# Reshaping a nanobody against a bacterial toxin

The target is a bacterial toxin, or possibly one domain of it: MSRVRFTPEARTDLHDIWDYIARDTVDSASRFTDTIEEKCRLLGASPEMGRGRPELAPDLRSFPVGNYVIFYRPVRGGVEVVRVLSAARDIPSLF

The binder is a nanobody, which starts as: EVQLLESGGGLVQPGGSLRLSCAASGRLFNLQGMAWFRQAPGKERELVSEIFAGGMKLYADSVKGRFTISRDNSKNTLYLQMNSLKPEDTAVYYCNANILEDPRSRDYWGQGTLVTVSS

Modelled complex:
């Protein structure tokens, strides 16, 4: 089973996404965060599915999910999810 | 496969504007994003801007506020509106499409269009 780890910042990102969507409906928030978790498991199994982002950070890769982007690094046996960000963020300043 | 054809490059004075276009054709399913890269003589190719499949846009710091990326899905065409051009924007601009071809993503590139900013 491939490994998926979340940085503290990524856990905060997921929490914030859930809270934002849940202001509309809790079911939508839970479905979207479940979708993110599913994609993270896929990335753990195949880390090269995302696009390399050397301009943002060494070994960083990205994978889009809806209006959000998962930023992650390959690690031994899986991936480490670094951030999950929306278009409203200043992405270069966060790396 | 995927084919990308850029147009709209040319010679422009500092402070001027250009709009680049990239017509995409072929198998565009599982598109992760489309982007503009540029390469100036003697320099490495660098990302200028990207629009992700979900609509998020990313800009290099050097072009924020001056360049706008957009995509017309009905025409499969990517655009880059370049305003307030500077001599340091002189480069060959390349259209890029990143497509998931399980188990890895793959980049497709156009041939490039030359932008020269000179008085």
């Amino acid at each position: 089973m491939s490994r998926v780890r979340f940085t503290p910042e990524a856990r905060t990102d997921l929490h914030d996404i859930w809270d934002y969507i849940a202001r509309d409906t809790v079911d939508s928030a839970s479905r979207f965060t479940d979708t993110i978790e599913e994609k993270c498991r896929l990335l753990g199994a195949s880390p090269e599915m995302g696009r390399g982002r050397p301009e943002l950070a060494p070994d960083l890769r990205s994978f889009p999910v809806g209006n959000y982007v998962i930023f992650y690094r390959p690690v031994r046996g899986g991936v480490e999810v670094v951030r999950v960000l929306s278009a409203a963020r200043d992405i270069p300043s966060l790396f | 496969e995927v084919q990308l054809l850029e147009s709209g490059g040319g010679l422009v004075q500092p402070g001027g504007s250009l709009r680049l276009s990239c017509a995409a054709s072929g198998r565009l399913f599982n598109l992760q994003g489309m982007a503009w890269f540029r390469q100036a003589p003697g320099k490495e190719r660098e990302l200028v801007s990207e629009i992700f499949a979900g609509g998020m846009k990313l800009y290099a710091d050097s072009v924020k506020g001056r360049f706008t990326i957009s995509r017309d899905n009905s025409k499969n065409t990517l655009y880059l509106q370049m305003n307030s051009l500077k001599p340091e924007d002189t480069a060959v601009y390349y259209c890029n499409a990143n497509i998931l071809e399980d188990p890895r993503s793959r980049d497709y590139w156009g041939q490039g269009t030359l932008v020269t900013v000179s008085s």

The site combines a target loop carrying Glu48, Met49, Arg51 and Arg53, strands bearing Phe63, Pro64 and Val69, and the stretch from Leu85 to Pro92. Numbering runs sequentially along each chain and follows no antibody scheme.

All structures and binding effects here are computed predictions, not measurements. Each step swaps binder residues in the parent, the best design so far.

## Glycine in place of Asp102

Could you check whether glycine in place of Asp102 gives the target a stronger partner than the parent? Yes, a stronger one is predicted.

This CDR3 aspartate has no steady contact, and glycine only grazes the target's Met49. But the binder's neighboring Pro103 gains a backbone hydrogen bond with Met49, suggesting that glycine's flexibility lets the loop settle. The swap is kept.

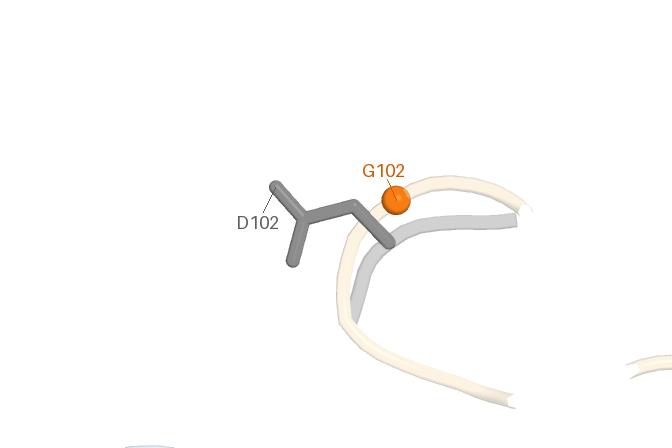
Glycine in place of Asp102, with old side chains gray, new ones orange and target residues blue, though none is close enough to appear here. The close-ups each come from a single predicted structure, whose polar contacts are dashed; the text goes by what most predictions agree on, which may be fewer bonds.

## Valine in place of Ala53

Does valine in place of Ala53 leave binding better or worse? Better, by prediction.

In CDR2, alanine makes no lasting contact, whereas valine reaches the target's Pro64. The added nonpolar packing probably explains the gain, and valine joins the parent.

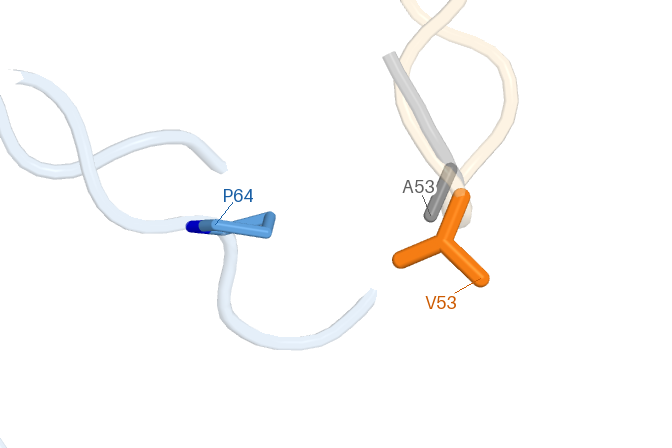
Valine in place of Ala53, beside the target's Pro64.

## Isoleucine in place of Ser105

What is the verdict on isoleucine in place of Ser105? Strongly detrimental, as modelled.

This CDR3 serine hydrogen-bonds to the target's backbone at Glu48 and Gly50. With isoleucine, no reliable binding arrangement emerges. A bulky, greasy side chain probably suits this close, polar approach poorly.

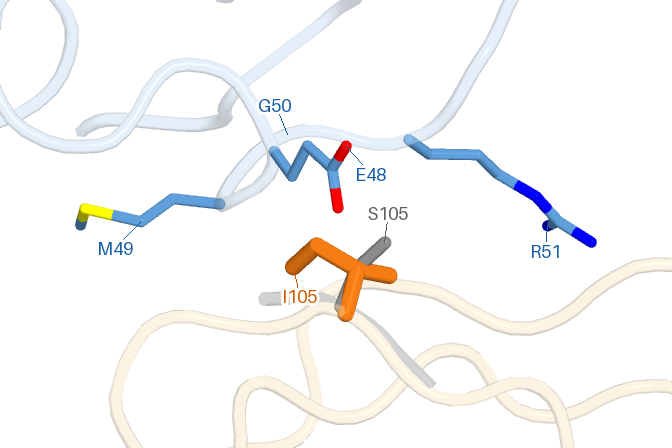
Isoleucine in place of Ser105, overlaid on the parent's pose near target residues Glu48 to Arg51.

## Tryptophan in place of Leu58

True or false: tryptophan in place of Leu58 boosts affinity? False; predicted affinity falls sharply.

The CDR2 leucine brushes the target's Arg53, Leu56 and Ile91, and tryptophan presses against the latter two. The contacts do not explain the loss, but more packing is evidently no guarantee of improvement.

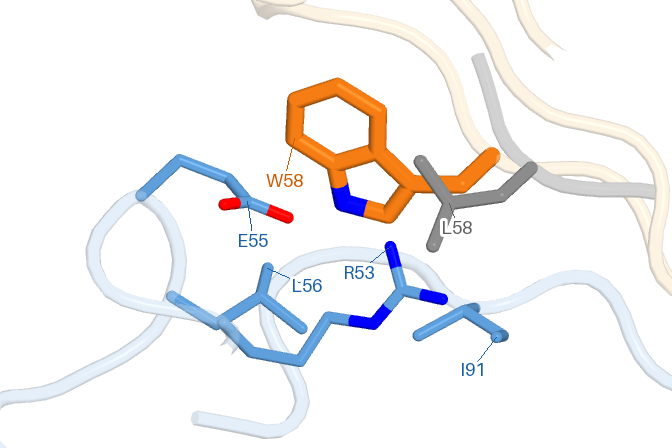
Tryptophan in place of Leu58, with the target's Arg53, Glu55, Leu56 and Ile91.

## Glutamate in place of Ala35, tryptophan in place of Phe52

Do glutamate in place of Ala35 and tryptophan in place of Phe52 make the binder less effective? Yes, far less, the prediction says.

Ala35 in CDR1 just reaches the target's Arg51, while Phe52 in CDR2 rests on its Arg53 and Val69. The variant cannot be placed with confidence. Both swaps add bulk, so crowding is plausible, but neither can be singled out.

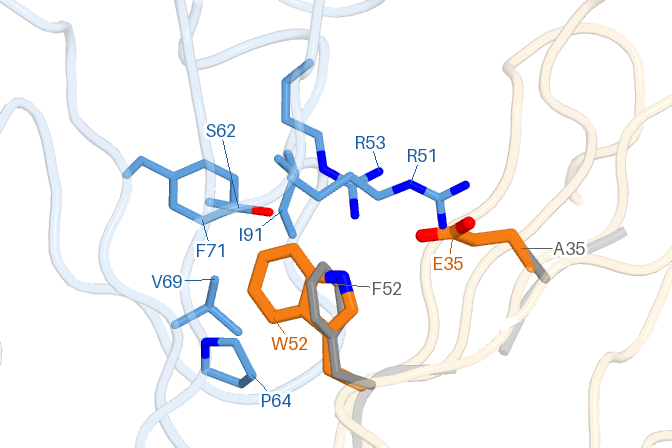
Glutamate in place of Ala35 and tryptophan in place of Phe52, overlaid on the parent's pose near the target's Arg51, Arg53 and Val69.

## Isoleucine in place of Val53, leucine in place of Asn98

If we put isoleucine in place of Val53 and leucine in place of Asn98, does binding go down? Yes, computed binding drops steeply.

In the parent, Val53 meets the target's Pro64 and CDR3's Asn98 lies against its Arg51. The variant finds no convincing fit. Isoleucine may be too large, or leucine too nonpolar beside a charged arginine.

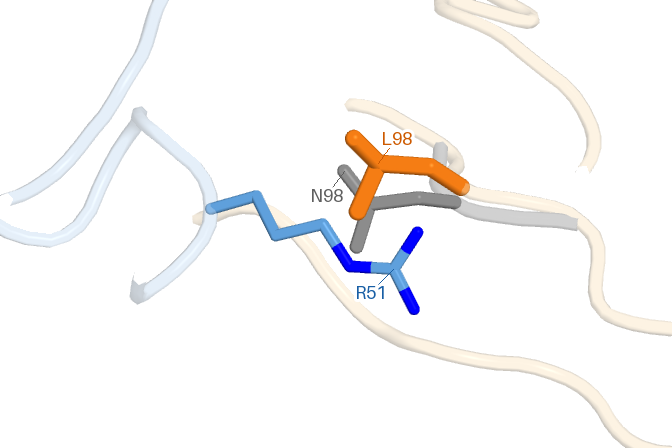
Leucine in place of Asn98, overlaid on the parent's pose by the target's Arg51.

## Leucine in place of Gln32

Would leucine in place of Gln32 give the target a stronger partner? No, an about equivalent one is predicted.

This CDR1 glutamine hydrogen-bonds to the backbone of the target's Met49 and leans on Phe63 and Pro64. Leucine keeps only the packing, and the binder's Pro103 also loses its bond to Met49. Meanwhile, the binder's Phe52 gains contact with the target's Ser62 and Pro64, perhaps compensating. Glutamine stays.

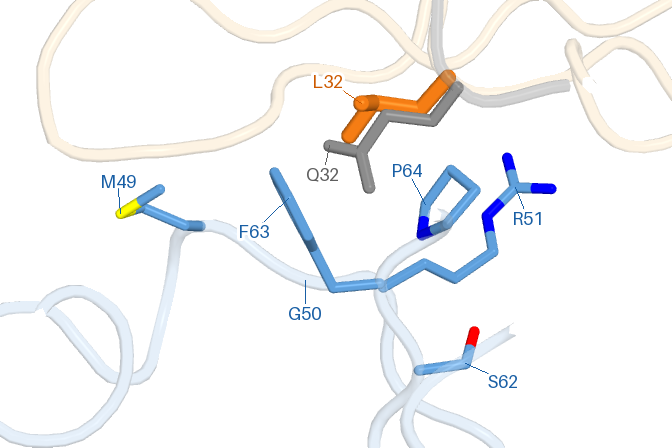
Leucine in place of Gln32, with the target's Met49, Phe63 and Pro64.

## Aspartate in place of Glu50, tyrosine in place of Met56

Is binding better or worse with aspartate in place of Glu50 and tyrosine in place of Met56? Much worse, as computed.

Both lie in CDR2. Glu50 forms salt bridges with the target's Arg51 and Arg53, and Met56 nestles among Val69, Leu85, Ser86, Ala87 and Ile91. The variant's placement is uncertain. Shorter aspartate may not reach the arginines, or a rigid ring may not fit where flexible methionine does.

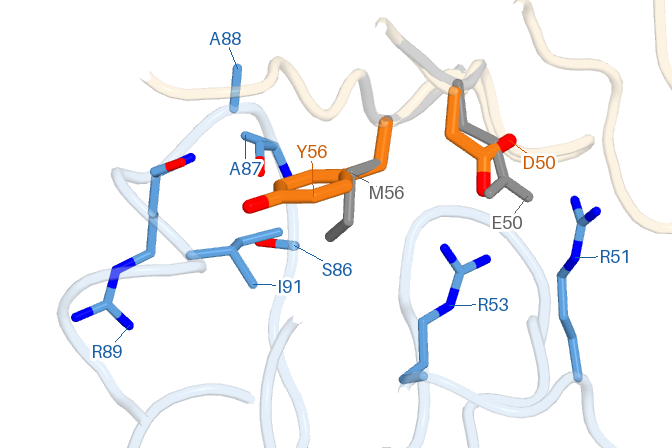
Aspartate in place of Glu50 and tyrosine in place of Met56, overlaid on the parent's pose near the target's Arg51, Arg53, Ala87 and Ile91.

## Glutamine in place of Asp107

How would you judge glutamine in place of Asp107? It is predicted to be highly detrimental.

A salt bridge from CDR3 to the target's Arg51 becomes a neutral hydrogen bond. The binder's Gln32 also loses the target's Met49 and Phe63, and its Met56 loses Leu85. The charge pair seems to steady the wider interface.

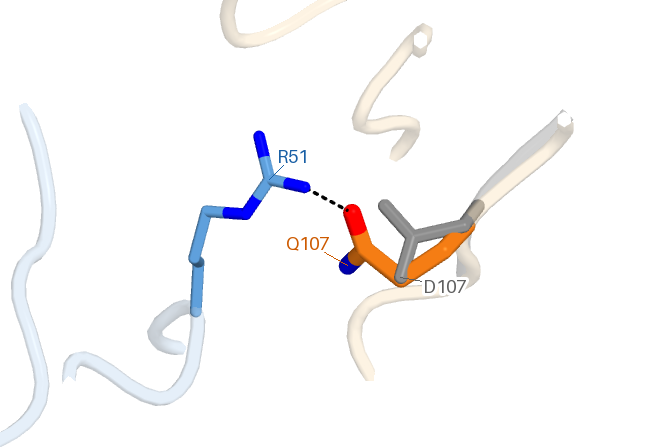
Glutamine in place of Asp107, facing the target's Arg51.

## Lysine in place of Gln32, glycine in place of Pro103

True or false: lysine in place of Gln32 with glycine in place of Pro103 raises affinity? False; modelled affinity goes far down.

Both original residues hydrogen-bond to the backbone of the target's Met49, and the variant has no dependable pose. Lysine brings positive charge near the target's Arg51 and nonpolar Phe63, a possible mismatch, though this step cannot separate the swaps.

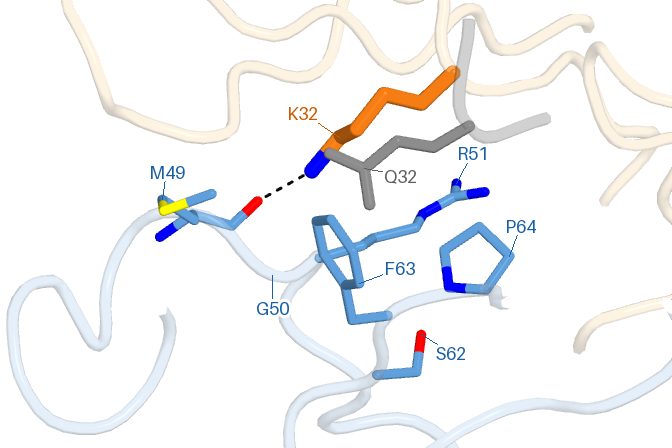
Lysine in place of Gln32, near the target's Met49, Arg51, Phe63 and Pro64.

## Glutamine in place of Leu58, aspartate in place of Pro103

Do glutamine in place of Leu58 and aspartate in place of Pro103 render the binder less effective? Yes, much less in the prediction.

Glutamine hydrogen-bonds to the target's backbone at Ala87 and Arg89 and packs against Ile91, and the binder's Phe52 and Met56 gain contacts nearby. However, aspartate only skims Met49, where proline had a backbone bond, and the binder's Gln32 loses its hold on Met49, Phe63 and Pro64. Gains on one side apparently cannot repay losses on the other.

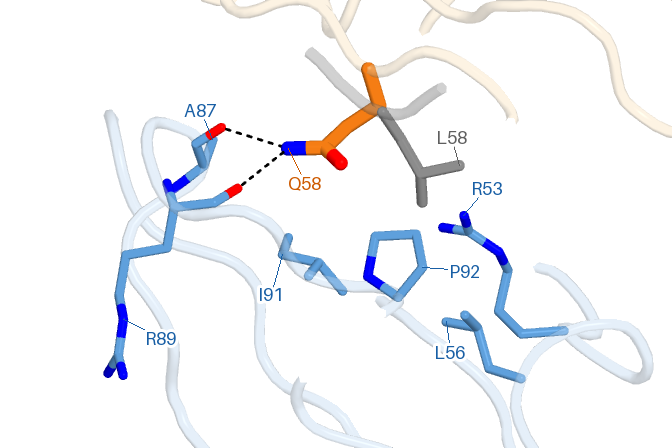
Glutamine in place of Leu58, with the target's Ala87, Arg89 and Ile91.

## Tyrosine in place of Ala35

So if we introduce tyrosine in place of Ala35, does binding go down? Yes, it is expected to drop heavily.

Alanine sits at the edge of the target's Arg51, and with tyrosine no credible complex emerges. Together with the earlier glutamate variant, this suggests there is little room here.

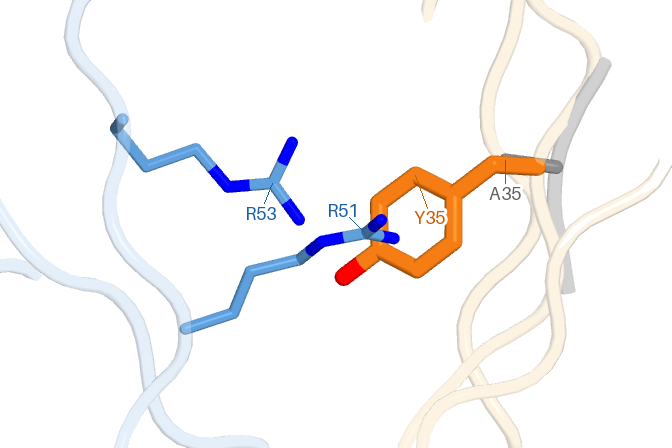
Tyrosine in place of Ala35, overlaid on the parent's pose near the target's Arg51 and Arg53.

## Leucine in place of Phe52

Can you tell whether leucine in place of Phe52 makes a stronger partner? No, it makes a weaker one, by prediction.

Leucine keeps the target's Val69 but loses Arg53. The binder's Met56 slips from Leu85 and Ser86, although its Glu50 gains packing on Arg51. A flat aromatic ring probably lies better against arginine.

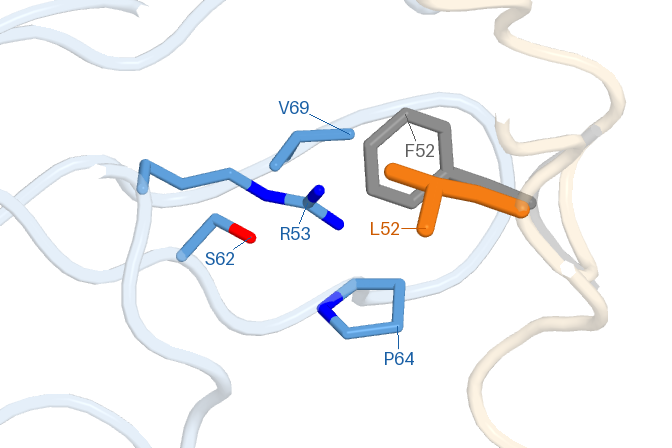
Leucine in place of Phe52, with the target's Arg53, Ser62, Pro64 and Val69.

## Alanine in place of Leu100, glycine in place of Pro103

Do alanine in place of Leu100 and glycine in place of Pro103 leave binding better or worse? Better, as modelled.

In CDR3, alanine keeps leucine's contact with the target's Met49 but gives up Phe63, while glycine preserves the backbone bond to Met49. The binder's Glu50 gains packing on Arg51, its Arg104 leaves Glu48, and its Ser105 loses the bond to Gly50.

These contacts do not clearly explain the gain, though a slimmer, more flexible loop may seat more easily. Both swaps enter the parent, with the credit undivided. Glycine's acceptability here also casts suspicion on the earlier lysine.

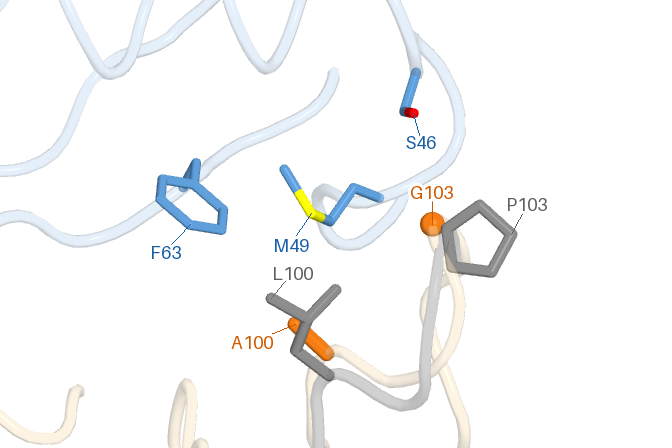
Alanine in place of Leu100 and glycine in place of Pro103, with the target's Ser46, Met49 and Phe63.

## Isoleucine in place of Gln32

What verdict does isoleucine in place of Gln32 earn? Severely detrimental, as computed.

Glutamine still engages the target's Met49, Phe63 and Pro64, whereas the isoleucine variant has no trustworthy pose. Since leucine was tolerated in an earlier parent, isoleucine's branching next to the backbone may be the trouble.

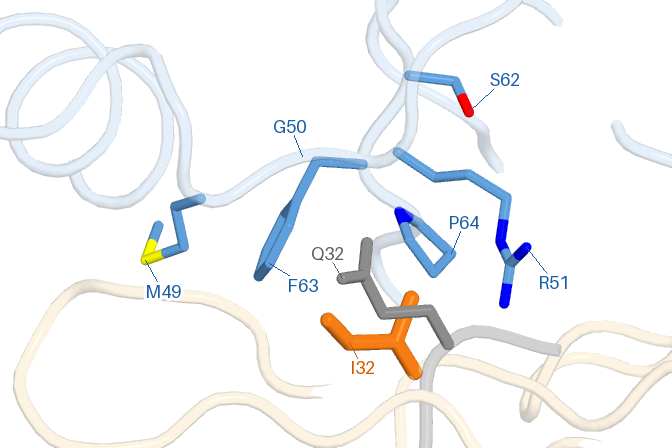
Isoleucine in place of Gln32, near the target's Met49, Phe63 and Pro64.

## Leucine in place of Gln32, alanine in place of Ser105

True or false: leucine in place of Gln32 plus alanine in place of Ser105 improves affinity? False; predicted affinity plunges.

The original residues bond to the target's backbone at Met49 and Glu48, respectively, and the variant cannot be placed reliably. Leucine alone was neutral, which points toward the loss of serine's hydroxyl, but the parent has since changed, so blame remains uncertain.

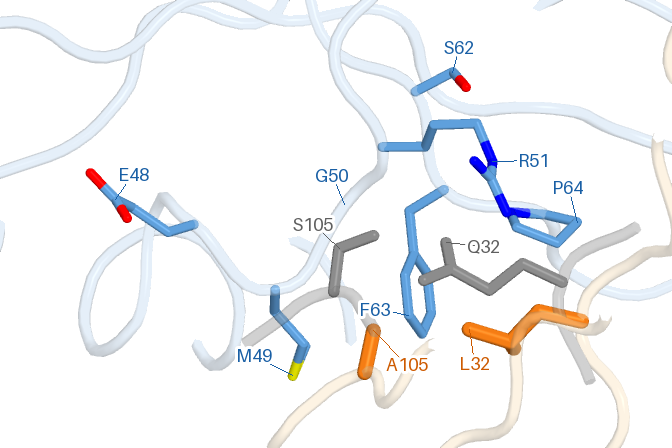
Leucine in place of Gln32 and alanine in place of Ser105, near the target's Glu48, Met49, Phe63 and Pro64.

## Valine in place of Gln32

Does valine in place of Gln32 make the binder less effective? Yes, far less, by prediction.

Again no convincing complex appears. Valine branches early like isoleucine, cannot replace glutamine's hydrogen bond to the target's Met49, and may be too short to cover Phe63 and Pro64.

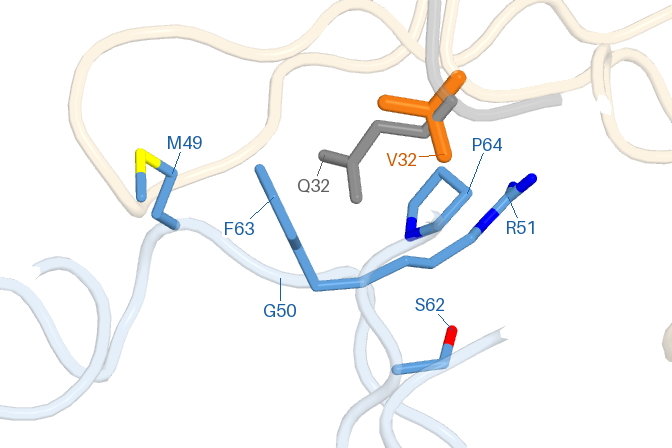
Valine in place of Gln32, overlaid on the parent's pose near the target's Met49, Phe63 and Pro64.

## Leucine in place of Phe52, with the updated CDR3

If we put leucine in place of Phe52 in the current parent, does binding go down? Yes, modelled binding drops.

As before, leucine holds the target's Val69 but not Arg53, and the binder's Met56 loses Leu85 and Ser86. The repetition suggests that the ring also helps position Met56.

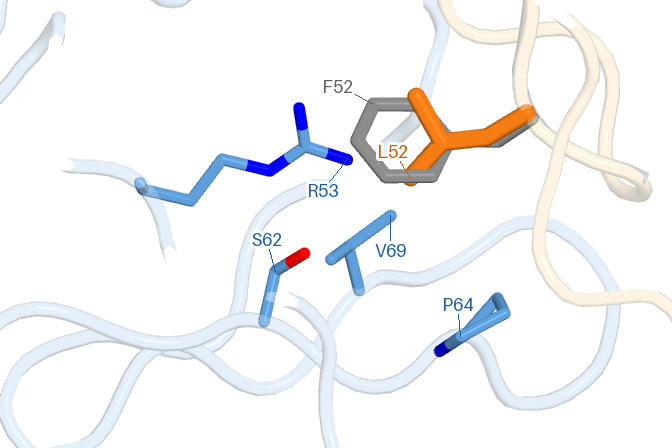
Leucine in place of Phe52, beside the target's Arg53 and Val69.

## What this target wants

The best design carries Val53, Ala100, Gly102 and Gly103. It has a confidently modelled interface and is predicted to bind far better than the start: EVQLLESGGGLVQPGGSLRLSCAASGRLFNLQGMAWFRQAPGKERELVSEIFVGGMKLYADSVKGRFTISRDNSKNTLYLQMNSLKPEDTAVYYCNANIAEGGRSRDYWGQGTLVTVSS

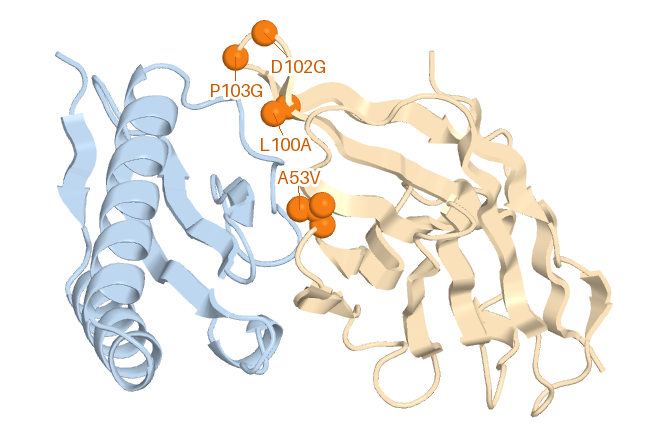
The whole final complex, with the target pale blue, the binder pale orange and changed side chains as orange spheres.

The predictions favor negative charge facing the target's arginines: binder Glu50 pairs with Arg51 and Arg53, and Asp107 with Arg51, supported by polar Asn96 and Asn98. In the framework, Lys64 pairs with the target's Asp90.

For packing, they favor the binder's aromatic Phe52 against Arg53 and Val69, compact Val53 on Pro64, flexible Met56 between Val69 and Ile91, and Leu58 against Ile91 and Pro92. Along the target's Glu48 and Met49, they favor a CDR3 with small residues at 100, 102, 103 and 105, with Gly103 and Ser105 bonding backbone to backbone. The binder's Gln32 links Met49 to Phe63 and Pro64.

They disfavor bulk at binder positions 35, 58 and 105, isoleucine or valine at 32, leucine at 52, and loss of the charge at 107.